User: How can a small helical protein grip a surface where exposed aromatic and aliphatic side chains sit among charged ones? It has to cover the greasy parts without stranding a charge away from water. The target is a DUF2019 domain-containing protein from Thermogutta sp., and the binder is an 84-residue minibinder.

Target sequence: MEINDLEKLVQDYRTAALQTGLWNDAENANQAHDRLHKLYKILRTTPEGQEAISRLMADSDPYVRLWAASHSLFWKPDDARKVLEQIAACGGLLGFDAEMVLKEFDAGRLTFDY

Starting binder: PSEEAVKEMEKIVNDPNNPKWLRIKEDMKKVVEEYREKHPDPAGIDFDKILKIVKKRLGDLYTEDELYLIGVLVLKLNKLPPVN

Reply: The structures and outcomes here are all computed, so any label about binding describes a predicted interface that no experiment supports. The binder's first, second and fourth helices and its tail face a site that includes the target's Trp23, Leu93, Phe96, Glu104 and Tyr114. Each candidate is compared with the baseline, the best design so far.

User: What happens with alanine in place of Glu10, in the binder's first helix?

Reply: That swap is predicted to be helpful, and it enters the baseline. Both side chains rest against the target's Trp23, but alanine does so without holding a charge beside the ring, which may suit it better. Elsewhere, binder Pro16 gains contact with target Gly91, while Arg36 loses its salt bridge to target Glu104.

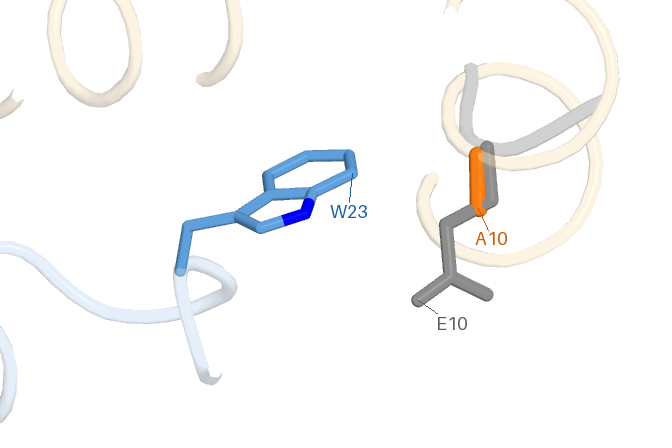
Alanine in place of Glu10 beside Trp23, with the old side chain gray, the new one orange and target residues blue. Here and below, any dashes link polar atoms that lie close in one sampled model; the text goes by what most predictions agree on, which may be fewer bonds.

User: What about asparagine in place of Asp46, together with arginine in place of Leu80?

Reply: This candidate is predicted to bind better, so both swaps carry forward. Loop position 46 has no steady target contact either way. In the fourth helix, Leu80 lies against the target's Trp67 and Asp97, whereas arginine ends up near the like-charged target Arg109. That hardly explains a gain, but the binder also shifts and restores Arg36's salt bridge. Neither swap can be credited alone.

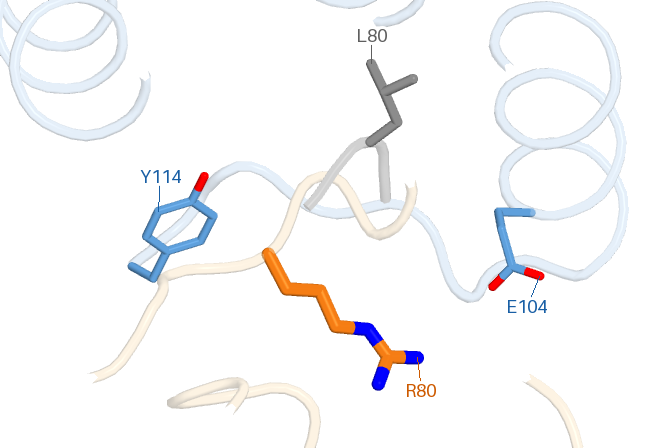
Arginine in place of Leu80, with target Glu104 and Tyr114 and the old binder laid onto the new pose.

User: And threonine in place of Pro81, where the tail begins?

Reply: Predicted affinity rises, and Thr81 joins the baseline. Proline touches the target's Tyr114, while threonine settles against its Met100 and Val101. Binder Leu77 also reaches Met100, and Lys76 hydrogen-bonds to the backbone of target Thr20. A less constrained backbone may let this stretch fit the nonpolar surface more closely.

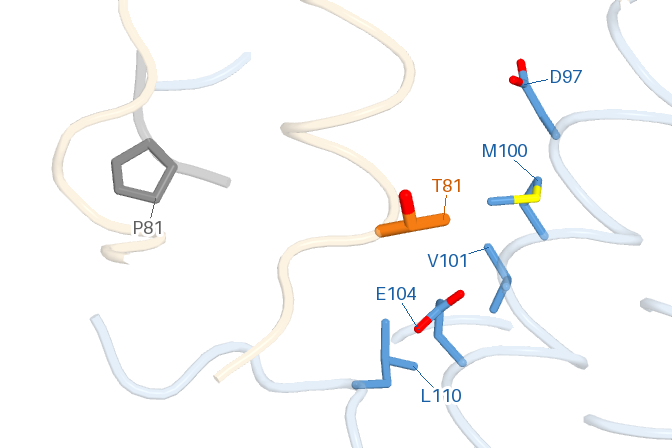
Threonine in place of Pro81 near target Met100 and Val101, with the old binder laid onto the new pose.

User: Further along the tail, how does serine fare in place of Val83?

Reply: It is predicted to be harmless, with no gain, so the baseline stays. Valine leans on the target's Glu104 and Arg109, and serine hydrogen-bonds to Glu104 instead. The exchange appears to be an even one.

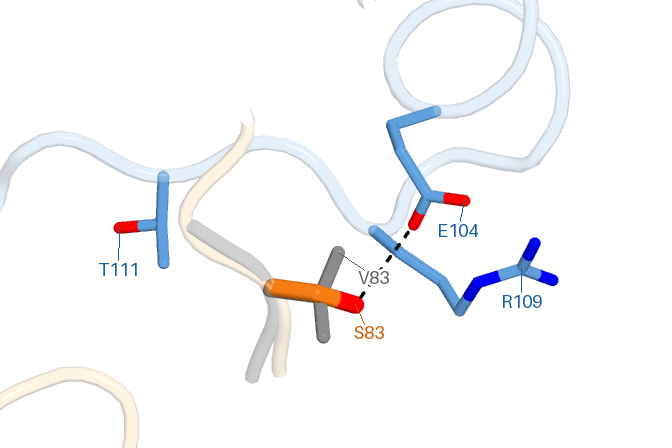
Serine in place of Val83, with target Glu104, Arg109 and Thr111.

User: What about arginine in place of Lys76 and aspartate in place of Leu77, in the fourth helix?

Reply: The pair is strongly disfavored by the calculation, which finds no reliable binding arrangement. In the baseline, Lys76 hydrogen-bonds to the target backbone at Thr20 and Leu22, and Leu77 covers the target's Phe96 and Met100. A carboxylate on that greasy patch, close to target Asp97, is a plausible cause, though the bulkier arginine could contribute.

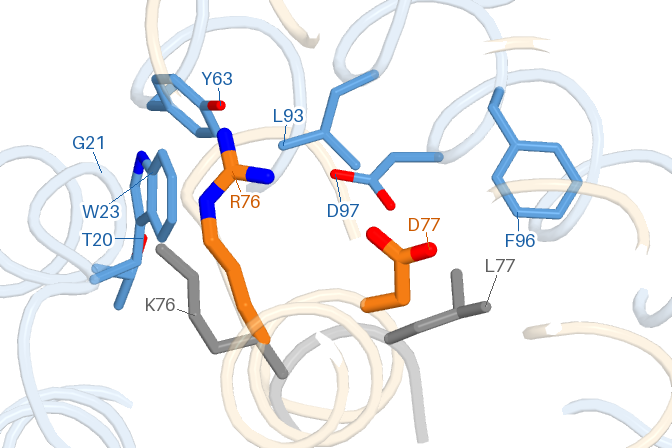
Arginine in place of Lys76 and aspartate in place of Leu77, laid onto the earlier pose near target Thr20, Trp23, Phe96 and Asp97.

User: Does glutamate in place of Asn17 make a difference?

Reply: Predicted affinity is essentially unchanged, and Asn17 stays. This loop position makes no lasting contact with the target as either residue, so the added charge probably just faces water.

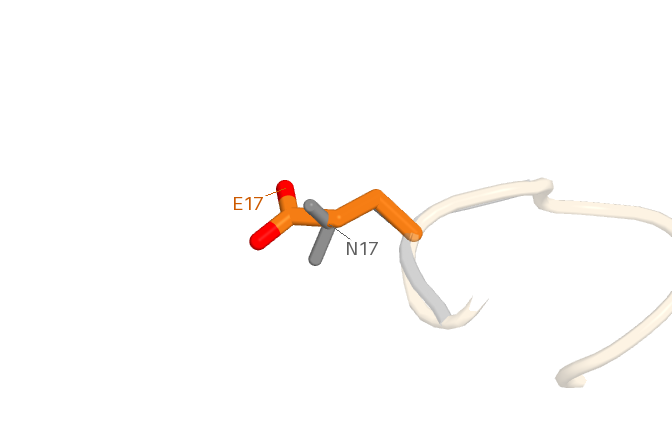
Glutamate in place of Asn17, with no target residue close enough to be drawn.

User: How about phenylalanine in place of Leu73, in the fourth helix?

Reply: That candidate is expected to be a much weaker binder. Leucine nestles against the target's Trp23 and Leu93, while phenylalanine only grazes Leu93. The binder shifts, Met9 leaves Trp23, and Val13 loses its backbone hydrogen bond to Leu93. Being hydrophobic is apparently not enough here, and the rigid ring may be the wrong shape.

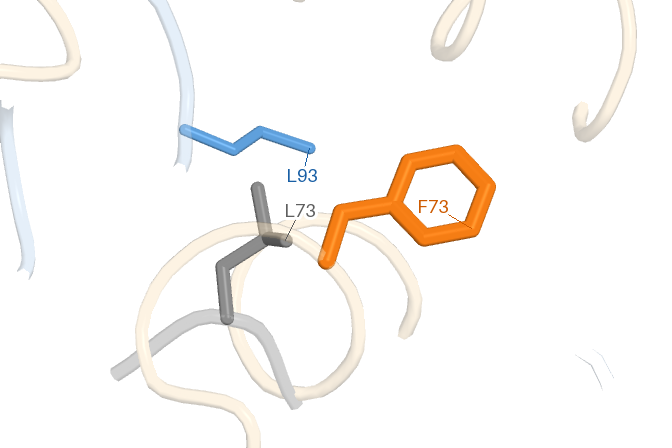
Phenylalanine in place of Leu73 beside target Leu93, with the old binder laid onto the new pose.

User: And tyrosine in place of Leu77, one turn along?

Reply: This swap is predicted to be harmless, but it is not adopted. Tyrosine covers the target's Phe96 and Met100 as leucine does, with some reshuffling of other contacts around target Trp23. Position 77 seems to have room for a ring, provided it offers nonpolar surface.

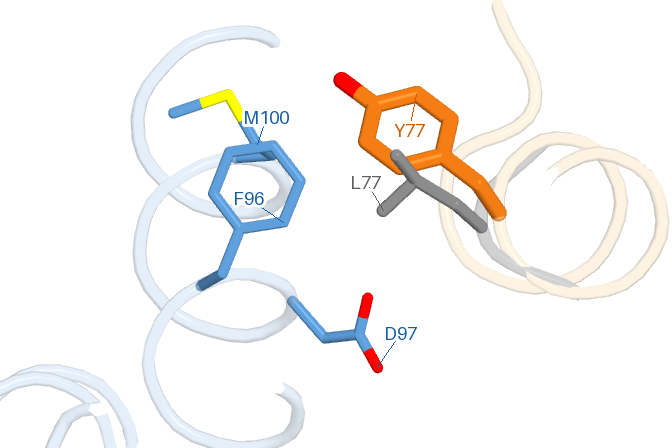
Tyrosine in place of Leu77, with target Phe96, Asp97 and Met100.

User: What does isoleucine do in place of Pro82, in the tail?

Reply: Predicted affinity falls sharply. Proline makes a backbone hydrogen bond with the target's Thr111 and sits against its Phe112 and Tyr114. Isoleucine keeps all of that except the Phe112 contact. So small a change does not fully explain the drop, although proline's ring may also hold the tail in shape.

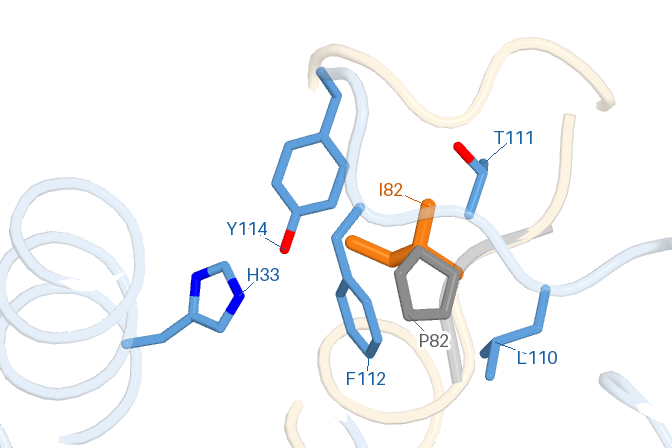
Isoleucine in place of Pro82, with target Thr111, Phe112 and Tyr114.

User: What about tryptophan in place of Val83?

Reply: It is predicted to bind worse. Instead of lying by the target's Glu104 and Arg109, the indole rests on Phe96, Met100 and Val101 and hydrogen-bonds to Asp97, with the binder in a different pose. Those contacts look attractive, but they seem to come at the expense of a better overall arrangement.

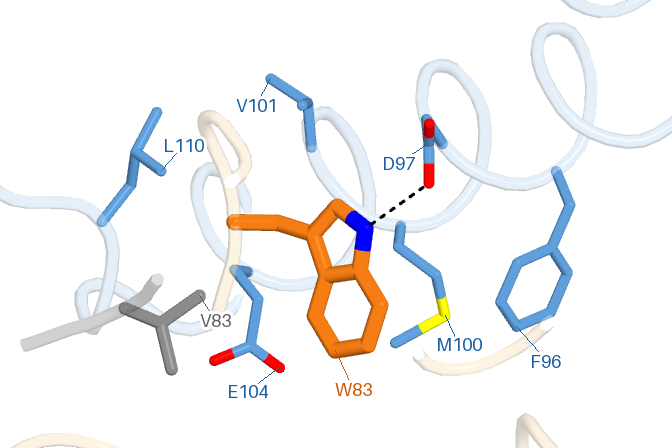
Tryptophan in place of Val83 near target Phe96, Asp97, Met100 and Val101, with the old binder laid onto the new pose.

User: In the first helix, how does leucine fare in place of Met9?

Reply: The calculation has no real preference, so Met9 remains. Both residues lie against the target's Trp23, which suggests that either medium-sized nonpolar side chain can cover this part of the ring.

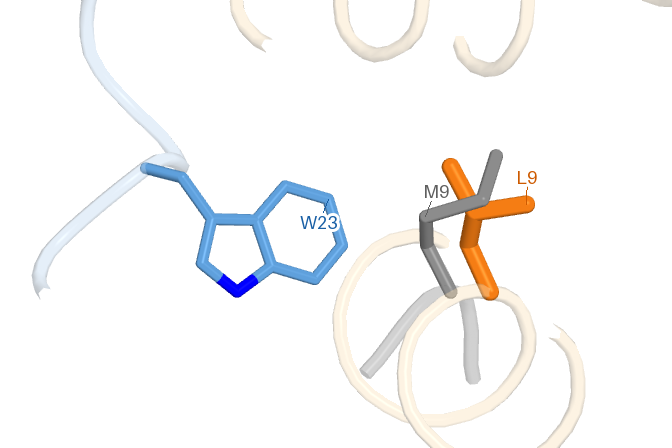
Leucine in place of Met9 beside target Trp23.

User: What about phenylalanine in place of Tyr68, with glutamine in place of Leu73?

Reply: Together they are predicted to be very harmful. Tyr68, in the fourth helix, hydrogen-bonds to the backbone of target Ala26. Phenylalanine lacks the hydroxyl and moves to the target's Gly92, Leu93 and Phe96 as the binder shifts. Gln73 holds no steady contact, and binder Val72 loses its hold around Trp23. Either swap could be responsible, though both replacements for Leu73 give up its Trp23 contact.

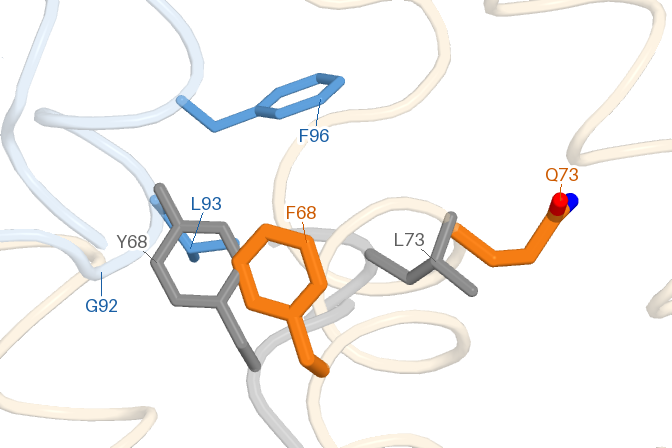
Phenylalanine in place of Tyr68 and glutamine in place of Leu73, with target Gly92, Leu93 and Phe96 and the old binder laid onto the new pose.

User: And glutamate in place of both Lys29 and Val83?

Reply: This candidate is expected to be a weaker binder. In the second helix, Glu29 still touches the target's Phe96 but sits near its Glu99, while Glu83 loses valine's contacts with target Glu104 and Arg109. New salt bridges form elsewhere, yet repulsion from this acidic face may outweigh them. The two effects cannot be separated.

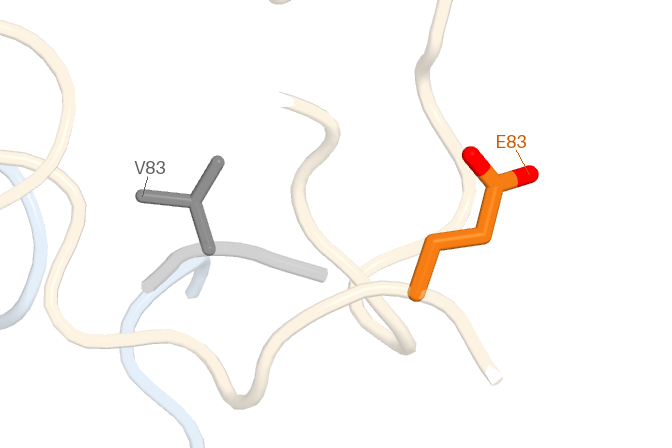
Glutamate in place of Val83, with the old binder laid onto the new pose and no target residue close enough to be drawn.

User: How about leucine in place of Pro16, plus methionine in place of Lys79?

Reply: Predicted affinity falls steeply, and no dependable model of the complex emerges. In the baseline, loop residue Pro16 touches the target's Gly91, while Lys79 in the fourth helix hydrogen-bonds to target Asn30 and lies against His33. The swaps remove a loop constraint and a polar contact at once, so the cause is unclear.

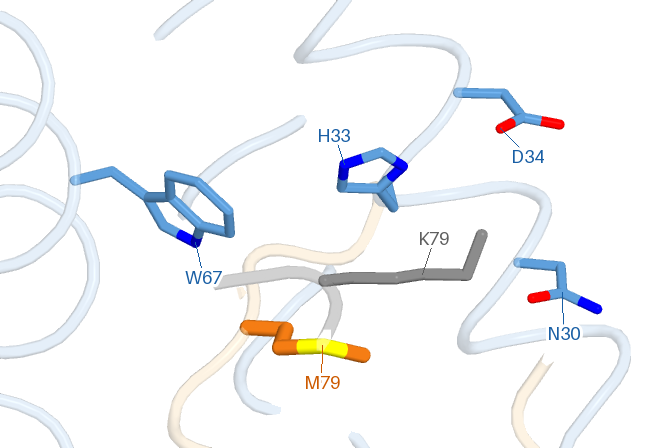
Methionine in place of Lys79, laid onto the earlier pose near target Asn30, His33 and Asp34.

User: What happens with phenylalanine in place of Pro82?

Reply: It is predicted to bind far worse. Phenylalanine keeps none of proline's contacts with the target's Thr111, Phe112 and Tyr114, and binder Val83 and Asn84 lose contacts too. Taken with the isoleucine result, this suggests that proline's compact shape and fixed backbone matter more than hydrophobic bulk.

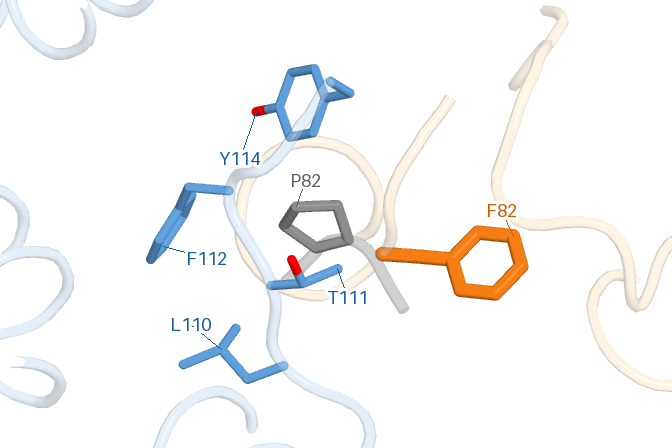
Phenylalanine in place of Pro82, with target Thr111, Phe112 and Tyr114.

User: What about leucine in place of Arg80, restoring the starting residue?

Reply: The swap is favored by the calculation and enters the baseline. By now Arg80 lies against the target's Leu66 and Trp67 and forms a salt bridge with Asp97. Leucine gives up the bridge but still touches all of them, and adds Val101. This mostly nonpolar recess seems to prefer a hydrocarbon, at least with Thr81 present. Arginine's arrival in a favorable pair never shows that it helps by itself.

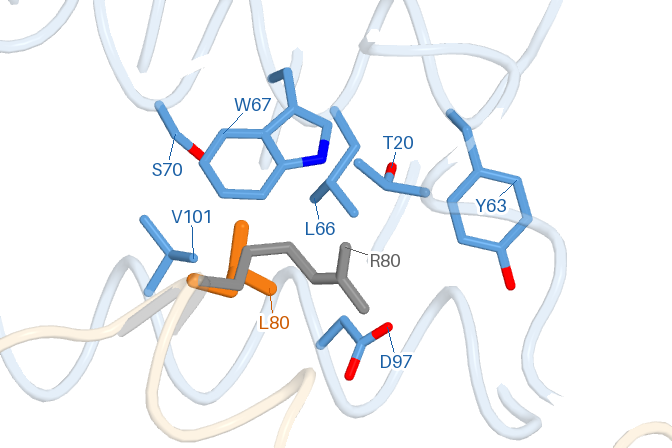
Leucine in place of Arg80, with target Leu66, Trp67, Asp97 and Val101.

User: And serine in place of Lys79?

Reply: It is predicted to be harmless, and the baseline keeps lysine. Serine still touches the target's His33 but loses the Asn30 contact and the salt bridge that Lys79 now makes with Asp34. That charge pair appears dispensable. This casts some suspicion on the Pro16 swap in the earlier pair, although methionine and serine may behave differently.

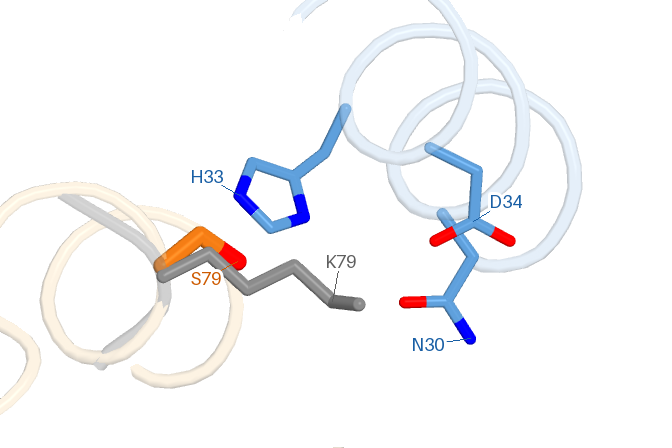
Serine in place of Lys79, with target Asn30, His33 and Asp34.

User: In the second helix, what does isoleucine do in place of Lys25?

Reply: Predicted affinity holds about level, so Lys25 stays. Both residues rest on the target's Phe96. Lysine's hydrocarbon stem probably already supplies the nonpolar contact that isoleucine offers.

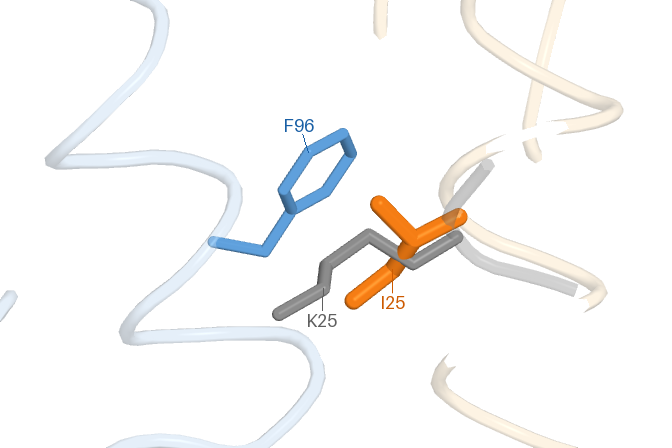
Isoleucine in place of Lys25 beside target Phe96.

User: How about glycine in place of Ala43, in the loop after that helix?

Reply: This is predicted to be harmless as well, and it is not carried forward. Alanine touches the target's Tyr114, whereas glycine only brushes it, so that methyl contact seems to contribute little.

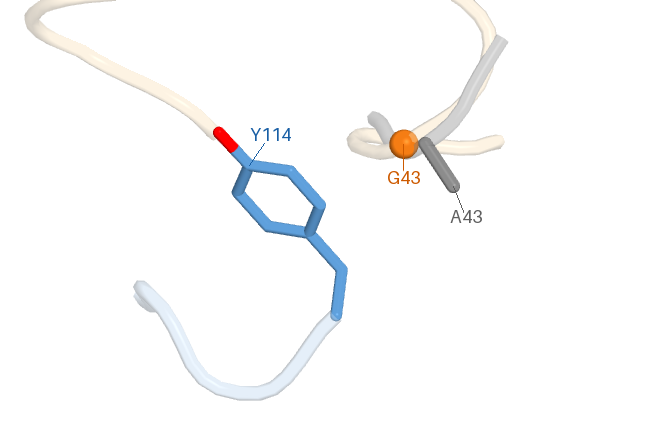
Glycine in place of Ala43 beside target Tyr114.

User: Which design comes out best overall?

Reply: It is the baseline with alanine in place of Glu10, asparagine in place of Asp46 and threonine in place of Pro81, with position 80 back to leucine. It is predicted to bind far better than the starting design, and its interface is modelled with confidence.

Final binder: PSEEAVKEMAKIVNDPNNPKWLRIKEDMKKVVEEYREKHPDPAGINFDKILKIVKKRLGDLYTEDELYLIGVLVLKLNKLTPVN

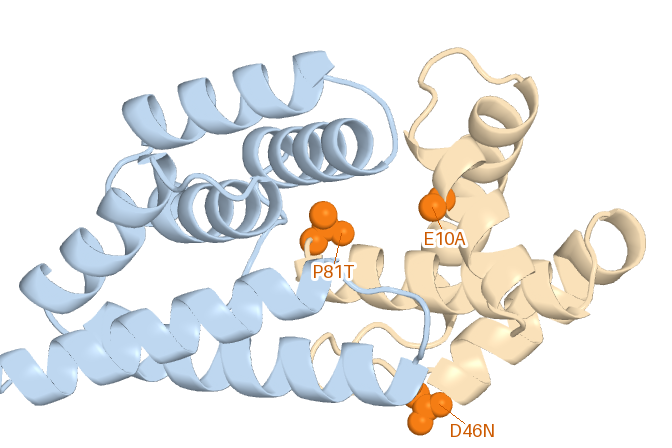
The whole final complex, with the target pale blue, the binder pale orange and side chains that differ from the start as orange spheres.

User: So what does this target want from a binder?

Reply: The predictions favor well-fitted nonpolar cover. Around the target's Trp23 and Leu93, that means leucine at binder position 73, methionine or leucine at 9, and alanine over glutamate at 10. The target's Phe96 and Met100 take leucine or tyrosine at 77, and the recess by its Leu66, Trp67 and Val101 takes leucine at 80. In the tail, the calculation favors threonine at 81, proline at 82 against target Phe112 and Tyr114, and a small neutral residue at 83.

Binder Tyr68 and Lys76, which hydrogen-bond to the target backbone, are prudent to keep, as is Pro16, though each is changed only in a paired swap. Positions 17, 25, 43 and 79 tolerate the replacements tried. The predictions argue against extra bulk at 73, 82 or 83 and, less certainly, against acidic side chains facing the target's Phe96 to Glu104 stretch.